Student: The target is basic phospholipase A2 homolog 2 from Bothrops brazili, with this sequence: SLFELGKMILQETGKNPAKSYGAYGCYCGVLGRGKPKDATDRCCYVHKCCYKKLTGCDNKKDRYSYSWKDKTIVCGENNPCLKELCECDKAVAICLRENLNTYNKKYRYHLKPLCKKADAC

The starting design is a 65-residue minibinder: NRRAEEIAAREFIKLFVEVMGDSNLSEAEVRQMYEWVKGFVDPDTPLAKRLRREYLRLLAKARAQ

Backbone model:
Amino acid sequence: SLFELGKMILQETGKNPAKSYGAYGCYCGVLGRGKPKDATDRCCYVHKCCYKKLTGCDNKKDRYSYSWKDKTIVCGENNPCLKELCECDKAVAICLRENLNTYNKKYRYHLKPLCKKADAC
Amino acid sequence: NRRAEEIAAREFIKLFVEVMGDSNLSEAEVRQMYEWVKGFVDPDTPLAKRLRREYLRLLAKARAQ
């Protein structure tokens, strides 16, 4: 669920997941169109494409299990859709951490009209 | 910028309400989500008051489980 995603992002980045990523660029948060603005936004673009592959679970609402072992996200035993969902969320959390060095606050509250065409996955 | 923040906050509160109502979160999990989101809105706005109202409703729901 959105809660597990937020928790993973906090664990990997140390940042408030809502404030830092809830409305970042064109793809992080509720937006999902245009060209990604930077590496951080590309993480979220890939994440939304990862969600599009899911069948049989709700990425926002469905709960899944994972553990934090040796500072590593380890997806738990889940049905196949929930396992894939967990791996999508793990991947974006790691990607966001890896790109903290180019994170730019100017994209934190990006307006929808500035994101023109949707890219295909 | 203040307009962009307000638009983003409204969309996020809609998502918060929708997800939290249907995800069967514990009391502790509802509190954590609220702490993440409340820094996203100016505390002296109608939007912040709406967020707090929804939070208290969801907290009561979680306590009743």

What does the site look like?

Tutor: Target helices supply the hydrophobic L2, F3, L10, P17 and A18, while target loops add the basic K60, K61 and R63, along with Y109 and L111. The binder meets this surface with its first two helices and the loop between them. All structures and outcomes here are computed, and none comes from a binding measurement. Each variant is compared with the parent sequence, meaning the best design so far.

Student: What does R3L/E5R do in the binder's first helix?

Tutor: The modelled interface improves slightly, and both substitutions enter the parent sequence. Position 3 has no steady target contact with either side chain, and position 5 lies against target Y109 before and after. The contacts leave the gain unexplained.

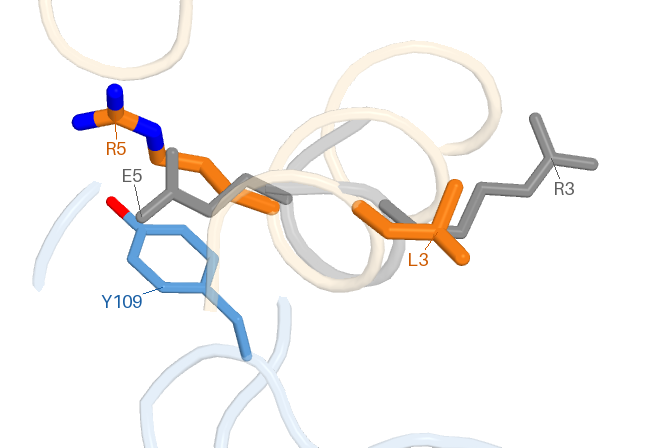
R3L/E5R is shown near target Y109, with old side chains gray, new ones orange and target residues blue. Throughout, dashed lines are the polar contacts of just the one model drawn; a bond that most other predictions lack is treated as absent in the text.

Student: What about A4G/L25Y?

Tutor: Predicted binding is slightly stronger, so both are kept. In the binder's loop, Y25 retains leucine's contacts with target F3 and R63 and adds a hydrogen bond to target S1, while G4 largely gives up alanine's contacts with target Y109 and L111. Binder L3, E18 and M20 now engage target L111, K60 and F3, respectively, though binder S23 loses its hydrogen bond to target K61. Tyrosine's hydroxyl may help, but the substitutions cannot be judged separately.

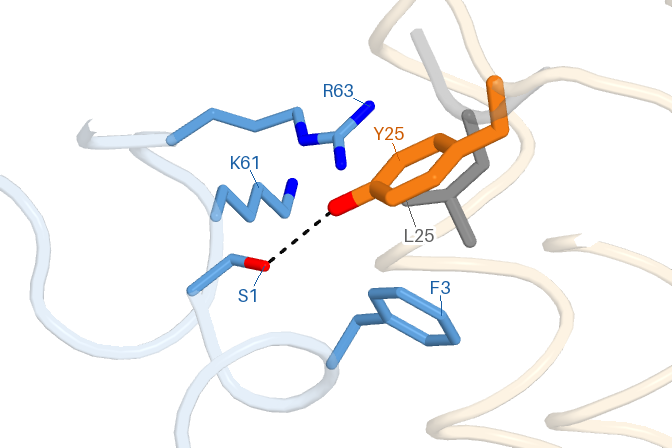
L25Y is shown with target S1, F3, K61 and R63.

Student: How does R5K/W36F fare?

Tutor: It comes out behind in the prediction and is dropped. K5 still meets target Y109. In the binder's second helix, F36 keeps target G6, K7, L10 and P17 and gains a backbone hydrogen bond to target N16, but loses target F3. The smaller ring may span this patch less well, although position 5 could also contribute.

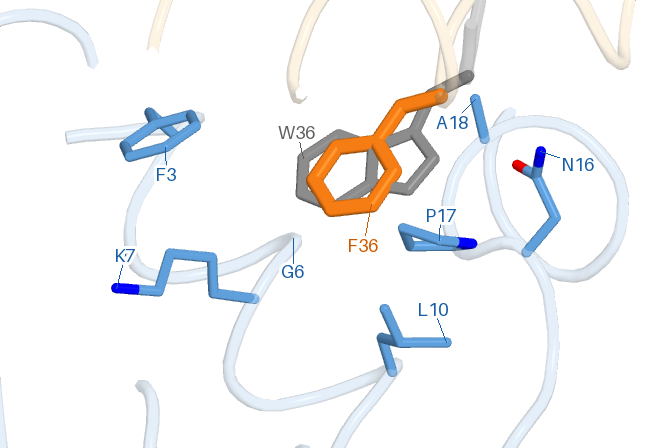
W36F appears among target F3, G6, K7, L10, N16 and P17.

Student: And E11A/M20F, in the first helix?

Tutor: The pair is computed to be unfavorable, so the parent sequence stands. Position 11 only grazes target V30 either way, and F20 meets target F3 as methionine does. Elsewhere, binder E18 loses its salt bridge to target K60, and binder N24 its backbone hydrogen bond to target R63. Perhaps the rigid ring displaces the nearby loop.

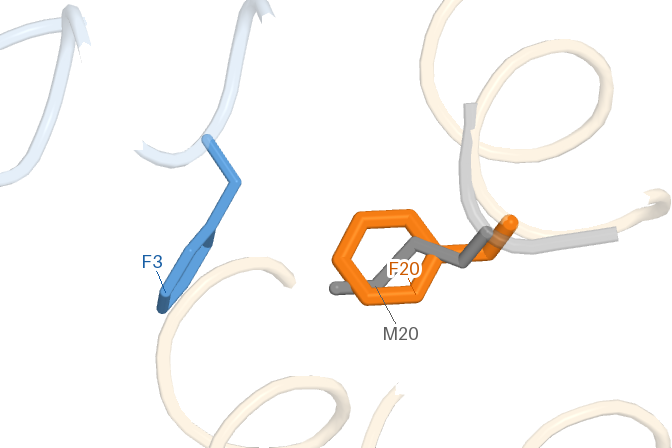
M20F is drawn beside target F3.

Student: What happens with D22A/S23A, where that helix runs into the loop?

Tutor: This variant is predicted to boost binding, and both alanines carry forward. A22 stays against target K61 without aspartate's salt bridge, and A23 rests on target R63, whereas serine only brushes target K61. Exposed salt bridges often contribute little, and small nonpolar groups may suit the hydrocarbon stems of lysine and arginine.

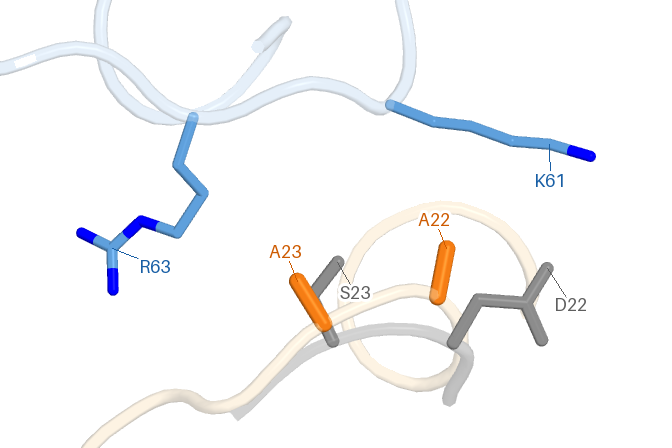
D22A/S23A is shown with target K61 and R63.

Student: What does G4L do on its own?

Tutor: The modelled interface deteriorates, and glycine stays. Leucine makes fuller contact with target Y109 and L111, but binder L3 loses target L111, and binder L15 and E18 lose target K60. Bulk here may shift the first helix at a cost to contacts further along.

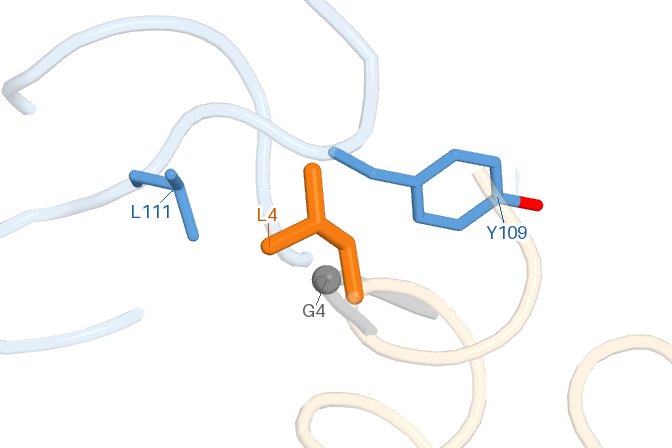
G4L appears beside target Y109 and L111.

Student: How about N24K/R52K?

Tutor: Predicted binding is essentially unchanged, and neither is adopted. Loop position 24 bonds to target R63 through the backbone, which lysine can do as well as asparagine. Position 52, in the binder's third helix, has no lasting target contact in either form.

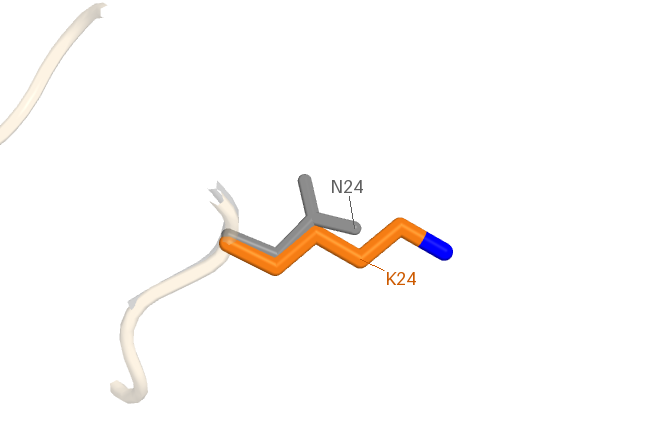
N24K is shown with no target residue close enough to draw.

Student: What is the effect of F40A in the second helix?

Tutor: It comes out ahead in the prediction and joins the parent sequence. Phenylalanine touches target A18, K19 and Y109, while alanine keeps only K19. However, binder A8 now reaches target Y109, binder E11 meets target V30, and binder W36 gains a backbone hydrogen bond to target N16. Removing the ring plausibly lets the surrounding surfaces settle together.

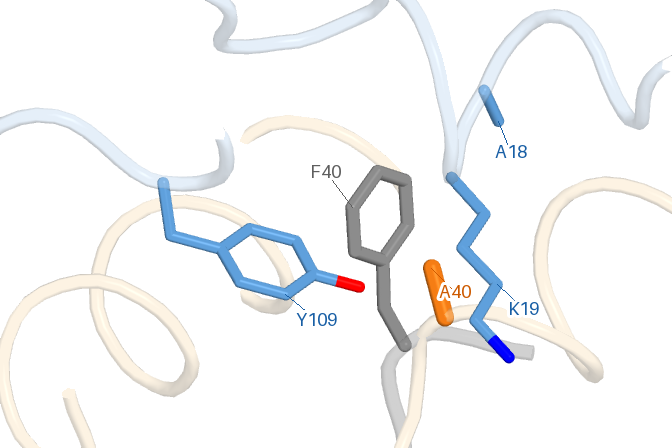
F40A is drawn with target A18, K19 and Y109.

Student: And Y25W in the loop?

Tutor: The prediction is about level, so tyrosine remains. Tryptophan keeps the contacts with target F3 and R63 but lacks the hydrogen bond to target S1. That suggests the bond is dispensable when a large ring covers this spot.

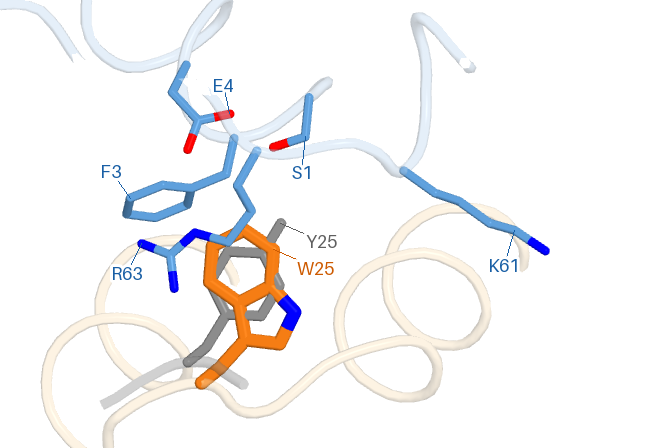
Y25W appears with target S1, F3, E4, K61 and R63.

Student: What does F12L/M20K do?

Tutor: Predicted binding is far weaker, and the variant is discarded. Binder L12 still touches target A18 and G22, but K20 loses methionine's contact with target F3, and binder L15 comes away from target L2. A charge beside that hydrophobic patch is a plausible cause, though this pair alone cannot assign the blame.

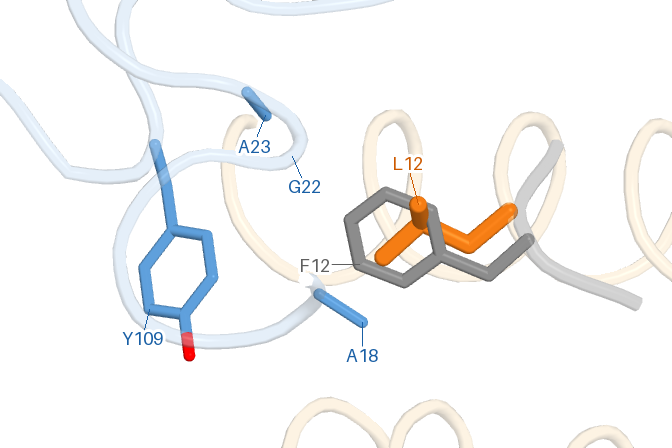
F12L is shown with target A18, G22, A23 and Y109.

Student: What about G39W in the second helix?

Tutor: The modelled interface is neither better nor worse, and glycine is retained. Despite its size, tryptophan only skims target N16 and K19, as glycine does. This position seems to lie at the rim, where extra bulk finds little to hold.

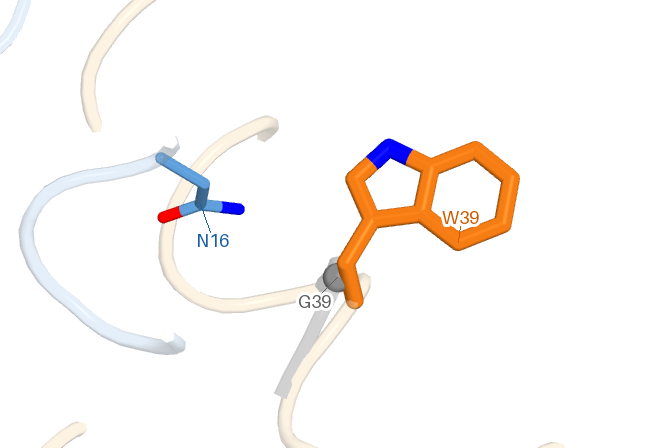
G39W is drawn near target N16.

Student: And M33F, in the same helix?

Tutor: It is computed to be roughly neutral, so methionine stays. Both side chains lie against target F3, and no other contacts change. Either kind of hydrophobic group appears to serve here.

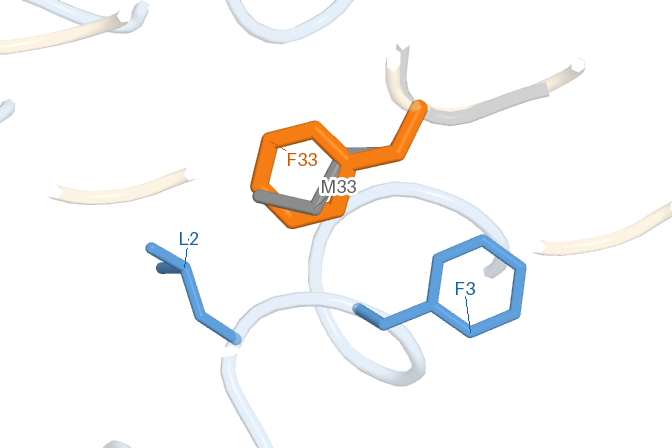
M33F appears beside target L2 and F3.

Student: How does N1K/A23W compare?

Tutor: It is predicted to diminish binding and is not kept. Position 1 has only glancing contact either way. W23 touches target D62 and R63 and hydrogen-bonds to the backbone of target K61, but binder N24 loses its backbone bond to target R63, and binder L3 loses target L111. The large ring may disturb the loop, and another lysine may be unwelcome on a basic target.

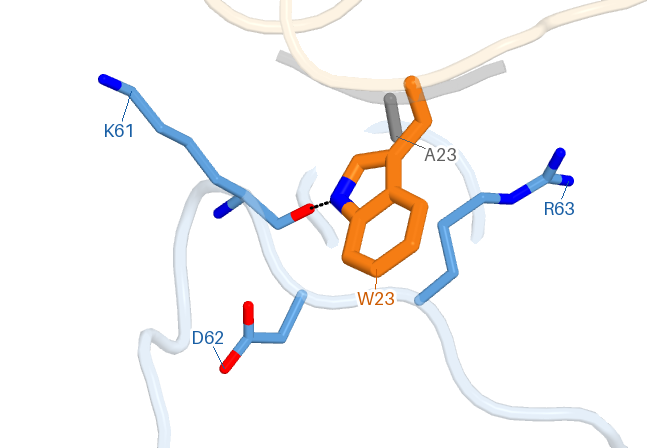
A23W is shown with target K61, D62 and R63.

Student: What happens with G4V/Y25A?

Tutor: The modelled interface deteriorates, leaving the parent sequence in place. V4 presses on target Y109 and L111, while binder L3 loses L111, as with G4L. A25 gives up target S1 and F3 and scarcely reaches target R63. Added bulk at position 4 and lost coverage at position 25 could both matter.

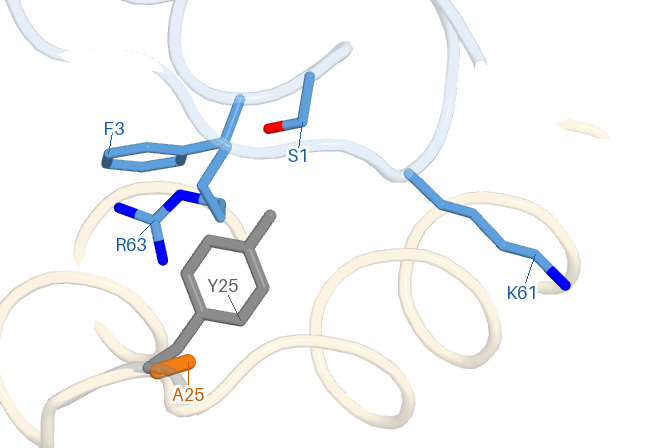
Y25A is drawn with target S1, F3, K61 and R63.

Student: And E18W/W36L?

Tutor: Predicted binding is weaker, so neither carries forward. W18 trades the salt bridge with target K60 for packing against target K60 and K61. L36 keeps target P17 and the backbone bond to target N16, but loses target F3, G6, K7 and L10. As with W36F, a smaller side chain may underfill this surface, though neither variant isolates position 36.

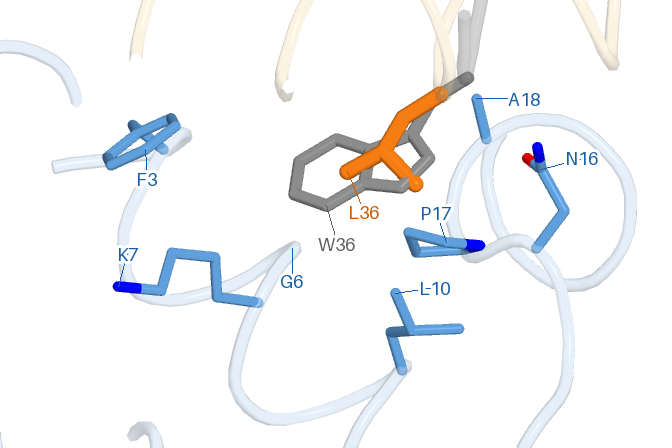
W36L appears among target F3, G6, K7, L10, N16 and P17.

Student: What does F12L/E18D give?

Tutor: It comes out about even in the prediction, and the parent sequence is unchanged. D18 preserves the salt bridge to target K60, and L12 keeps target A18 while losing target G22. Since F12L is tolerated here, M20K is the likelier cause of the large decline with F12L/M20K.

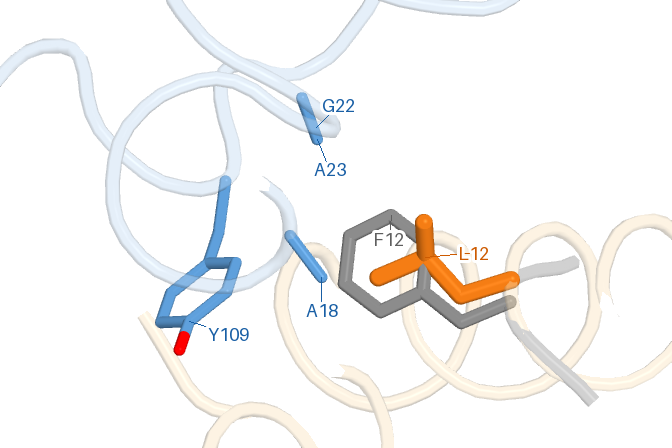
F12L is drawn beside target A18, G22, A23 and Y109.

Student: Which design is best overall?

Tutor: It carries R3L/A4G/E5R/D22A/S23A/L25Y/F40A and comes out far ahead of the start in the prediction, with a confidently modelled interface. Its sequence is: NRLGREIAAREFIKLFVEVMGAANYSEAEVRQMYEWVKGAVDPDTPLAKRLRREYLRLLAKARAQ

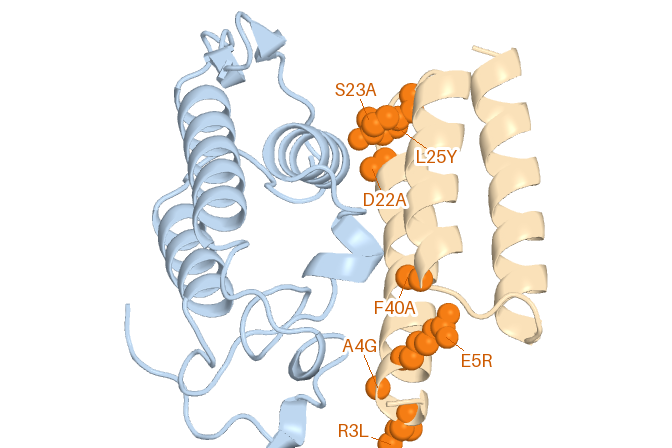
The final complex is shown with the target pale blue, the binder pale orange and the side chains that differ from the start as orange spheres.

Student: What does this target want from a binder?

Tutor: The predictions favor hydrophobic coverage of the target's N-terminal helix. Binder M20, Y25, M33 and W36 surround target F3, while binder L15 and V19 cover target L2. Tryptophan gives the broadest reach at position 36. Position 25 accepts tyrosine or tryptophan, position 33 methionine or phenylalanine, and position 12, against target A18, apparently phenylalanine or leucine.

Along the target's basic loop, the favored design pairs acidic binder residues 18 and 29 with target K60 and R63, places alanines at binder positions 22 and 23, and keeps the backbone hydrogen bond from position 24. Small residues are also favored at binder positions 4 and 40.

The predictions argue against bulk at those last two positions. More tentatively, because the evidence comes from paired substitutions, they disfavor lysine or phenylalanine at 20, tryptophan at 23, and cutting back the large side chains at 25 and 36.